# Mutating a nanobody against an S4 domain protein

A phenylalanine in a loop was the only aromatic residue at this site on the RNA-binding S4 domain-containing protein from Alphaproteobacteria. The site around it was made of loops and a short stretch of helix. None of the binders described here was made or assayed, and their structures and binding outcomes are all predictions.

Target sequence: MNKPRNMKSESIIDEQRIDNWLFRTRIIKSRAKAQKIIYDGNVKINKIKISKSSAKIKVGDIITLNKINNIIIFSVESFANNRLSAKDAIKLYKEIKTV

Starting nanobody: QVQLVESGGALVQPGGSLRLSCAASGFTFSDYSMRWYRQAPGKEREWVAAINVRNGATTYEDSVKGRFTISRDDARNTVYLQMNSLKPEDTAVYYCAAYRVISTSSGWYYGGDQHWGQGTQVTVSS

The predicted pose of the binder on its target:
């Protein structure tokens, strides 16, 4: 049996800040850039425009990301504790539509 | 088939104690984060406590810290919630849940598998 790592506790991730999620999924390159696109009014959660990067999302929420050239709509499928590789990050969301 | 069965819920007076059990079958704990949630009437289900079955690390919602203790018995595939100093606001249906955790070299994520028990009623009333 492997010994437990010397960690204080496992974080529970039933909800996550949207800026963390956009970063961990690799949808946005950095947390700072995620915070800026949110501050600029370019993100909706369940069709409601948000202004706080600390806004929480849950599995099943619908995220609308308004980029310069297109609008992308994702469903939140899962959460991770860290920014994942490209292969694993795609497991955290489902792209519904790109306009 | 995966099953989670909670037991131990009861009516208890404020300041009392209860121990809830969650018996698991049909899967091996080592791949799962085991948790307790609760739902009071008219409220959303809320997280209470969790135990990482690989390293035994525990975490608690702020309002129960110091009063509730989550533990496990791997030989019996059972998770417990020891609840002390119970208050009327602890009245709820308590649910056991299992979340599959997938480890990677860069982190971990939930695999989409969730299993829930039927719940057990805890009522704290004078």
């Amino acid at each position: 049996m492997n010994k437990p790592r010397n960690m204080k506790s496992e974080s529970i991730i039933d909800e996550q800040r949207i800026d963390n999620w956009l970063f961990r999924t690799r949808i946005i390159k950095s947390r700072a850039k995620a915070q800026k696109i949110i501050y600029d009014g370019n993100v909706k959660i369940n069709k409601i425009k948000i202004s706080k990067s600390s806004a929480k999302i849950k599995v099943g929420d619908i995220i609308t990301l308004n980029k310069i050239n297109n609008i992308i709509i994702f469903s939140v499928e899962s959460f991770a504790n860290n920014r994942l590789s490209a292969k694993d990050a795609i497991k955290l969301y489902k792209e519904i539509k790109t306009v | 088939q995966v099953q989670l069965v909670e037991s131990g819920g009861a009516l208890v007076q404020p300041g009392g104690s209860l121990r809830l059990s969650c018996a698991a079958s049909g899967f091996t704990f080592s791949d799962y984060s085991m948790r307790w949630y609760r739902q009071a009437p008219g409220k959303e289900r809320e997280w209470v406590a969790a135990i990482n079955v690989r390293n035994g690390a525990t975490t608690y919602e702020d309002s129960v810290k110091g009063r509730f203790t989550i533990s496990r018995d791997d030989a019996r595939n059972t998770v417990y919630l020891q609840m002390n100093s119970l208050k009327p606001e602890d009245t709820a249906v308590y649910y056991c849940a299992a979340y599959r955790v997938i480890s990677t070299s860069s982190g971990w994520y939930y695999g989409g598998d969730q299993h829930w028990g039927q719940g057990t009623q805890v009522t704290v009333s004078s």

Numbering runs sequentially along each chain and follows no antibody scheme. In the starting model, the binder's CDR3 loop lay along target residues Ser78 to Asn82, held by backbone hydrogen bonds, including one from binder Tyr110 to target Phe79. Nearby, the binder's Arg35, Trp47 and Ala50 rested against target Ile12, while its Arg35 and Tyr37 engaged target Asp14. Each mutant was built on and compared with the baseline, the best design up to that point.

## Tryptophan 108 to tyrosine and tyrosine 109 to phenylalanine

Binding was modelled for this double mutant, and the result was a large loss relative to the baseline. In CDR3, Trp108 had contacted target Glu10, Ile13 and Asn81, while Tyr109 lay among target Ala80, Leu84, Asp88, Lys91 and Leu92. Both replacements stayed aromatic, but the mutant could not be placed reliably, leaving the cause unclear.

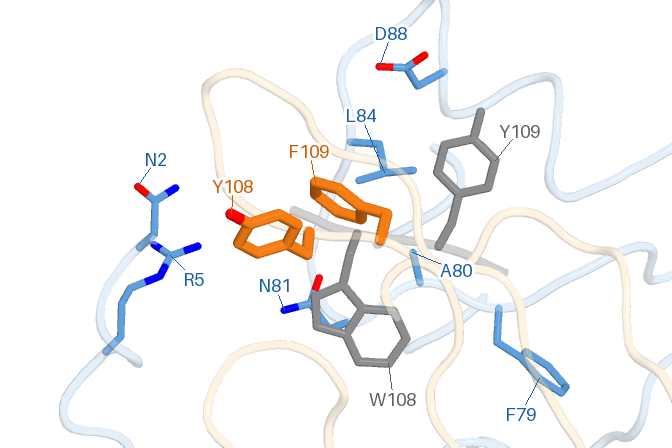
Tryptophan 108 to tyrosine and tyrosine 109 to phenylalanine are overlaid on the earlier pose near target Asn81 and Leu84, with old side chains gray, new ones orange and target residues blue. Here and below, any dashes link polar atoms that lie close in one sampled model; the text counts only contacts that most of the models share.

## Arginine 35 to tryptophan, asparagine 55 to tyrosine and valine 101 to histidine

With these mutations, the binder was expected to bind far less tightly. Arg35 in CDR1 had formed a salt bridge with target Asp14, Asn55 in CDR2 had touched target Pro4, and Val101 in CDR3 had no stable partner. No dependable pose emerged. Trading the salt bridge for a bulky neutral ring may have contributed.

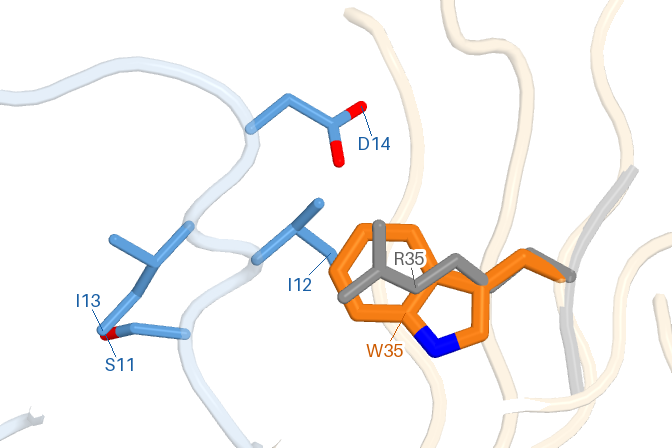
Arginine 35 to tryptophan is overlaid on the earlier pose beside target Ile12 and Asp14.

## Alanine 57 to isoleucine and tryptophan 108 to tyrosine

Here the pair lowered predicted binding. Ala57 in CDR2 had sat against target Ser9, where a branched side chain might have been crowded, and binder position 108 again received a smaller ring. The mutant's placement was uncertain, and neither mutation could be blamed alone.

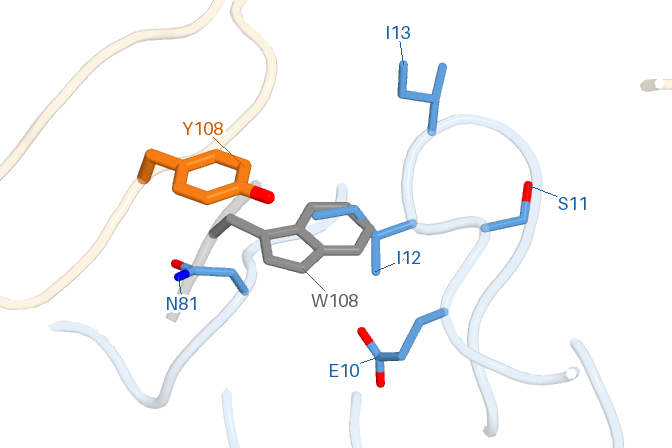
Tryptophan 108 to tyrosine is shown with target Glu10, Ile13 and Asn81.

## Asparagine 52 to glycine and tyrosine 99 to leucine

Binding was computed for these two mutations, which together helped it. In CDR2, Asn52 had grazed target Glu10, and Gly52 lightly touched both that residue and target Ile12. In CDR3, Leu99 gave up the tyrosine's faint contact with target Asp14.

Elsewhere, binder Ser106 settled against target Leu84, and binder Arg35 left target Ile12. These small changes did not clearly explain the gain. Both mutations were carried forward.

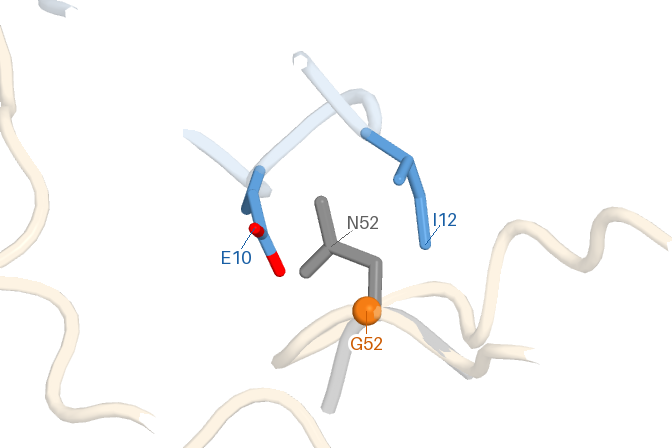
Asparagine 52 to glycine is shown near target Glu10 and Ile12, with the old binder overlaid on the new pose.

## Arginine 100 to lysine, serine 103 to tyrosine and tyrosine 109 to phenylalanine

For this CDR3 triple mutant, the predicted result was a gain in binding over the baseline. Binder position 100 had no lasting contact before or after, and the new Tyr103 only brushed target Glu10. Phe109 kept the tyrosine's contacts with target Ala80, Leu84, Asp88, Lys91 and Leu92, suggesting that the ring could occupy this partly nonpolar patch without a hydroxyl. The credit could not be divided, and all three mutations entered the baseline.

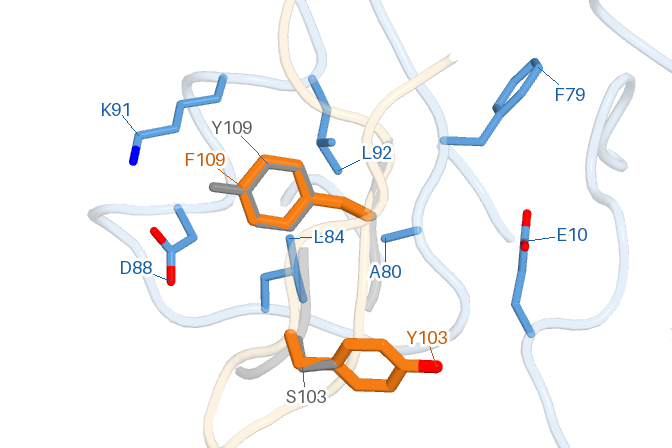
Tyrosine 109 to phenylalanine and serine 103 to tyrosine are shown with target Glu10, Leu84, Lys91 and Leu92.

## Valine 53 to lysine, valine 101 to tyrosine and tryptophan 108 to histidine

With this set, much weaker binding was expected. In the baseline, target Glu10 made a backbone hydrogen bond with Val53 of CDR2 and touched Val101 and Trp108 of CDR3. The tryptophan also reached target Ser11, Ile13 and Asn81, a surface that the smaller, more polar histidine may have covered poorly. There was no trustworthy pose to check this against.

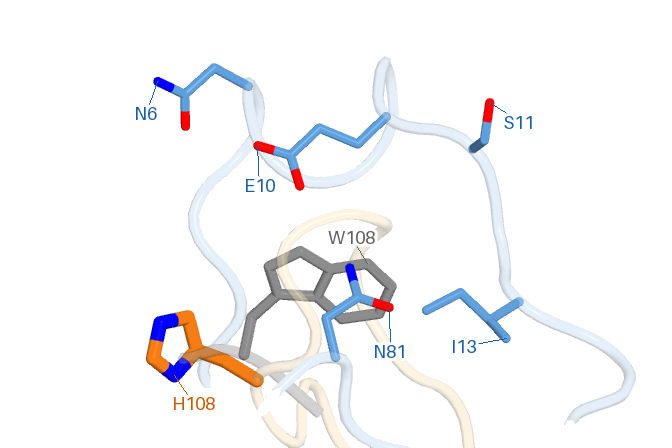
Tryptophan 108 to histidine is shown with target Glu10, Ser11, Ile13 and Asn81.

## Isoleucine 51 to proline and serine 105 to phenylalanine

Here the mutations sharply lowered predicted binding. Ile51 in CDR2 had only skimmed target Ile12, and neither Pro51 nor either residue at CDR3 position 105 held a contact. Yet the binder moved, separating its Ala50, Ser106 and Trp108 from target Ile12, Leu84 and Ile13, respectively, although its Leu99 now met target Ile13. Proline restricts the backbone and lacks an amide hydrogen, so it may have distorted CDR2.

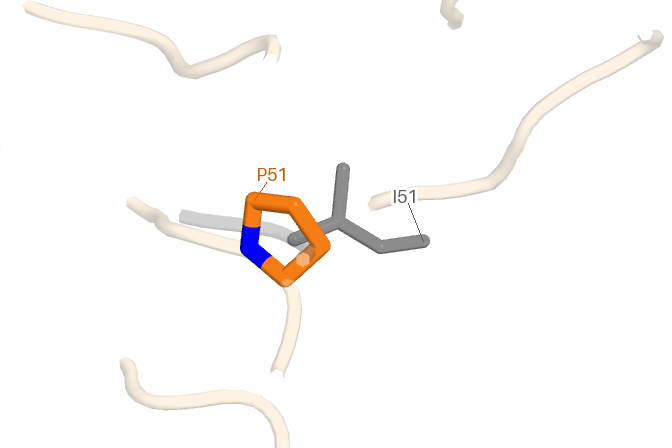
Isoleucine 51 to proline is shown with the old binder overlaid on the new pose and no target residue near enough to draw.

## Glycine 52 to leucine and tryptophan 108 to tyrosine

Binding was modelled for this pair, which helped it greatly. Leu52 lost the glycine's faint contacts with target Glu10 and Ile12. Tyr108 preserved the packing and backbone hydrogen bonds with target Asn81, but leaned on target Ile12 in place of Glu10, Ser11 and Ile13.

In the shifted pose, binder Tyr37 lay against target Asp14 and regained its hydrogen bond there. The binder's Trp47 and Ala50 now met target Ile13, while its Tyr110 switched from target Ile13 to Ile12. Because tyrosine 108 had appeared in two losing mutants, its value probably depended on the surrounding sequence and this rearrangement. Both mutations were kept.

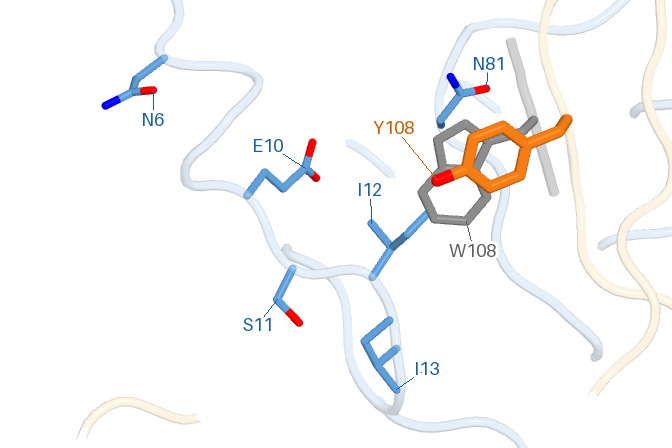
Tryptophan 108 to tyrosine is shown with target Glu10, Ile12, Ile13 and Asn81.

## Alanine 50 to isoleucine and tyrosine 108 to glutamine

The binding prediction for this mutant was a large loss relative to the new baseline. Ala50 in CDR2 had fitted against target Ile13, and binder Tyr108 against target Ile12 and Asn81. No reliable complex was obtained. Crowding at the first position and loss of the flat ring at the second were both plausible causes.

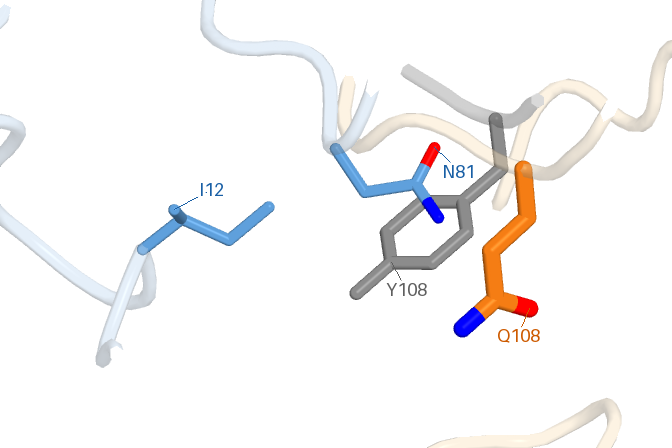
Tyrosine 108 to glutamine is overlaid on the earlier pose beside target Ile12 and Asn81.

## Serine 106 to tryptophan and tyrosine 110 to phenylalanine

With these CDR3 mutations, the binder was expected to hold far less tightly. Trp106 retained the backbone hydrogen bond to target Asn82 but lay on target Ser85 instead of Leu84. Phe110 kept the backbone bonds to target Ser78 and Phe79, but lost the hydrogen bond to the target's Ile12 backbone and the packing against Ile12 and Phe79.

As the pose changed, binder Tyr108 also left target Ile12. The hydroxyl of Tyr110 may have tethered that loop, although the added bulk at 106 could also have disturbed the fit.

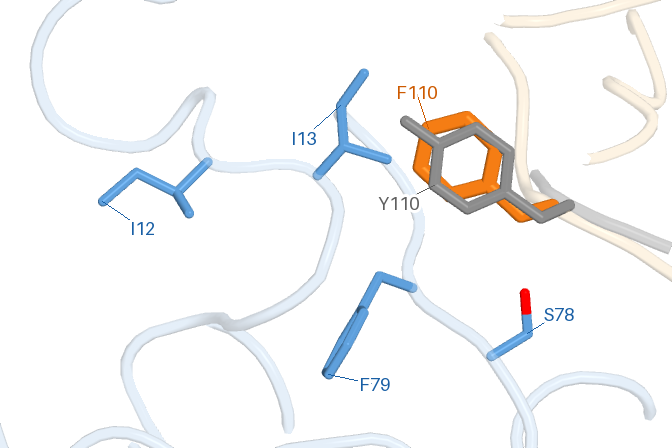
Tyrosine 110 to phenylalanine is shown with target Ile12, Ser78 and Phe79.

## Threonine 104 to serine, tyrosine 110 to arginine and glycine 112 to alanine

Here three CDR3 mutations greatly reduced computed binding. Thr104 had made only glancing contact with target Leu84 and Asp88, and Gly112 had no consistent partner. Tyr110 had bridged target Ile12 and Phe79, hydrophobic neighbours that probably suited a flexible, charged arginine poorly. Without a credible pose, that remained an inference.

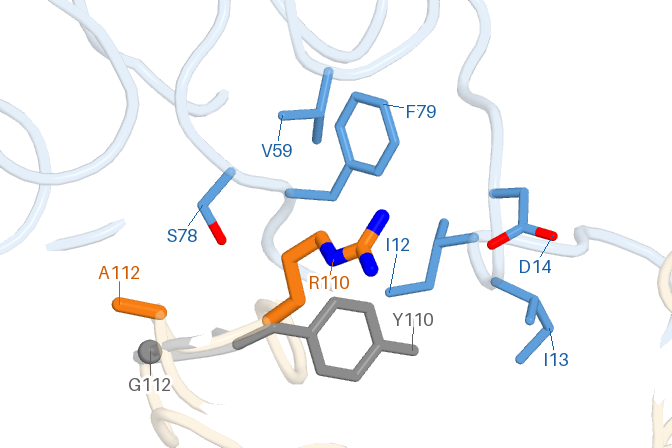
Tyrosine 110 to arginine and glycine 112 to alanine are overlaid on the earlier pose near target Ile12, Asp14 and Phe79.

## Alanine 50 to leucine and phenylalanine 109 to isoleucine

Binding was computed for this combination, which hurt it badly. Leu50 lost the alanine's contact with target Ile13. Ile109 still reached target Leu84, Lys91 and Leu92 but no longer Ala80 or Asp88, suggesting that a branched chain filled the patch less fully than a ring. The binder shifted and its Tyr108 left target Ile12. New contacts from binder Thr104 to target Asp88 and binder Ser106 to the target's Ser85 backbone did not compensate.

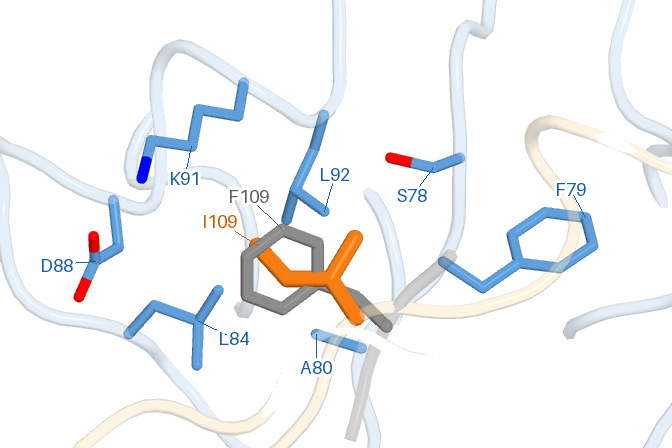
Phenylalanine 109 to isoleucine is shown with target Ala80, Leu84, Asp88, Lys91 and Leu92.

## Tyrosine 108 to phenylalanine and tyrosine 110 to isoleucine

Modelled binding for this mutant came out far below the baseline. Phe108 reproduced the tyrosine's contacts, whereas Ile110 kept only the backbone hydrogen bond to target Ser78. In the altered pose, binder Trp47 gained target Asp14, but the binder's Ala50, Ser106 and Phe109 lost target Ile13, Leu84 and Asp88, respectively. The contacts pointed to position 110 as the likelier cause.

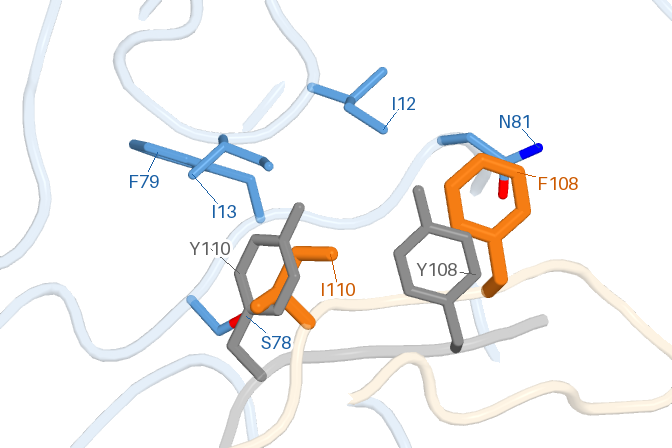
Tyrosine 108 to phenylalanine and tyrosine 110 to isoleucine are shown with target Ile12, Phe79 and Asn81.

## Arginine 54 to serine and phenylalanine 109 to tyrosine

With these two mutations, binding was expected to be much weaker. Arg54 in CDR2 had held no contact, whereas Ser54 hydrogen-bonded to target Lys3 and Glu10. Tyr109 kept the same neighbours as the phenylalanine.

The binder moved, however: its Arg35 and Trp47 returned to target Ile12, its Trp47 and Ala50 left target Ile13, and its Ser106 left target Leu84. The new hydrogen bonds may have come at the expense of better hydrophobic packing.

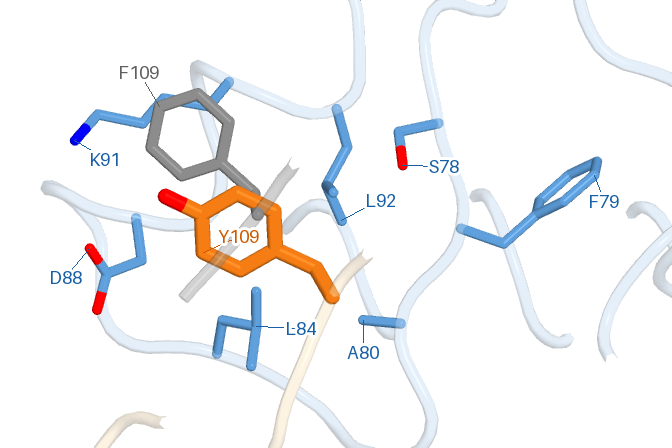
Phenylalanine 109 to tyrosine is shown with target Ala80, Leu84, Asp88 and Leu92.

## Threonine 104 to serine, serine 106 to glycine and phenylalanine 109 to tyrosine

Here the mutations lowered predicted binding. Ser104 gained a hydrogen bond to target Asp88, while Gly106 kept the backbone bond to target Asn82 but had no side chain to meet target Leu84. Tyr109 again matched the phenylalanine's contacts, and binder Ala50 slipped off target Ile13. The lost packing, or a hydroxyl in a partly nonpolar patch, may have outweighed the new bond.

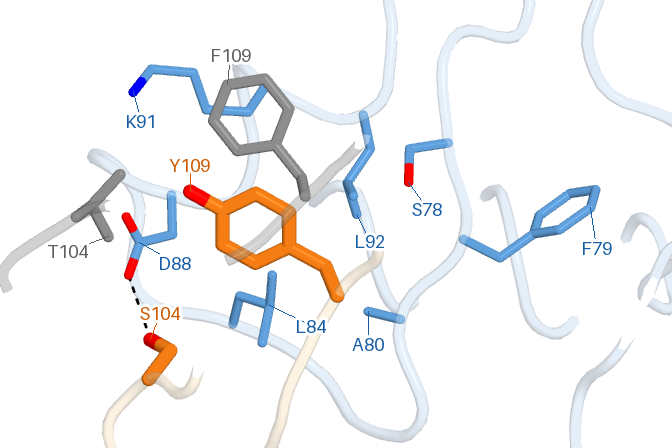
Phenylalanine 109 to tyrosine and threonine 104 to serine are shown with target Leu84, Asp88 and Lys91.

## Arginine 35 to leucine and tyrosine 108 to phenylalanine

Binding was modelled for this pair, which hurt it severely. Binder Arg35 had rested on target Ile13, and binder Tyr108 on target Ile12 and Asn81. The mutant had no well-defined pose. Since Phe108 had earlier preserved the local contacts, suspicion fell on removing the long, charged arginine, though a role for the missing hydroxyl was not excluded.

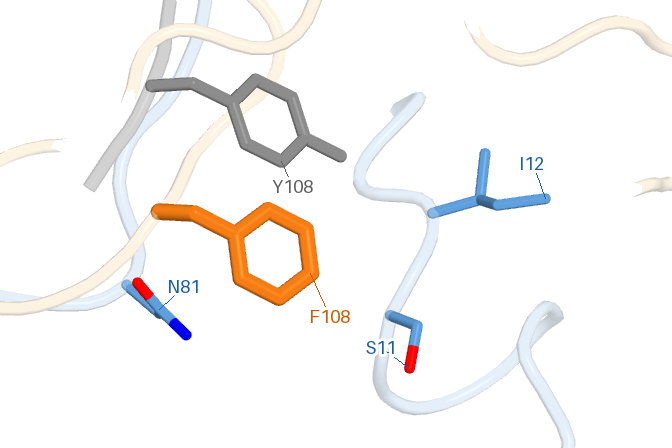
Tyrosine 108 to phenylalanine is shown with target Ser11, Ile12 and Asn81.

## The final design and the target's preferences

The best design overall was the mutant that added glycine 52 to leucine and tryptophan 108 to tyrosine. It differed from the start by Leu52, Leu99, Lys100, Tyr103, Tyr108 and Phe109. Its interface was modelled with confidence, and its predicted binding was far better than the starting nanobody's.

Final sequence: QVQLVESGGALVQPGGSLRLSCAASGFTFSDYSMRWYRQAPGKEREWVAAILVRNGATTYEDSVKGRFTISRDDARNTVYLQMNSLKPEDTAVYYCAALKVIYTSSGYFYGGDQHWGQGTQVTVSS

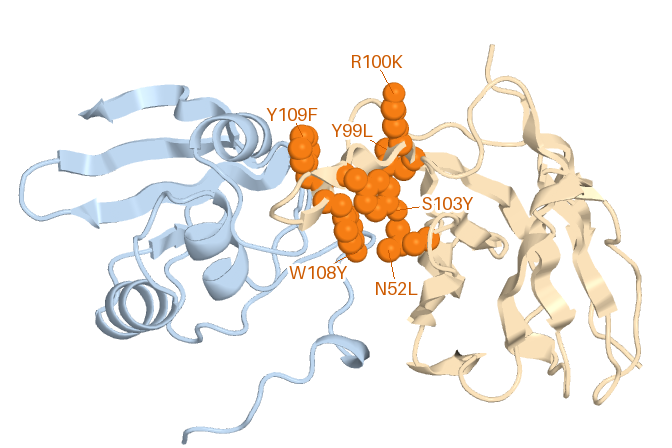
The whole final complex is shown with the target pale blue, the binder pale orange and the side chains that differ from the start as orange spheres.

No mutation was tried alone, so preferences at single positions are inferences. The predictions favored a CDR3 whose backbone hydrogen-bonded along target Ser78 to Asn82 and presented three consecutive aromatic rings. These were tyrosine at 108, in the company of Leu52, against target Ile12 and Asn81; phenylalanine at 109 between target Ala80, Leu84 and the helix; and tyrosine at 110, with its ring on target Phe79 and its hydroxyl reaching the target's Ile12 backbone.

In support, they favored a small serine at binder position 106 beside target Leu84, the binder's Arg35, Trp47 and compact Ala50 around target Ile13, and its Tyr37 as a hydrogen-bond donor to target Asp14. They disfavored mutants that removed a ring at 108 or 109, replaced Tyr110 or Arg35, enlarged Ala50, put proline at 51, or gained peripheral hydrogen bonds while losing contact with target Ile13 and Leu84.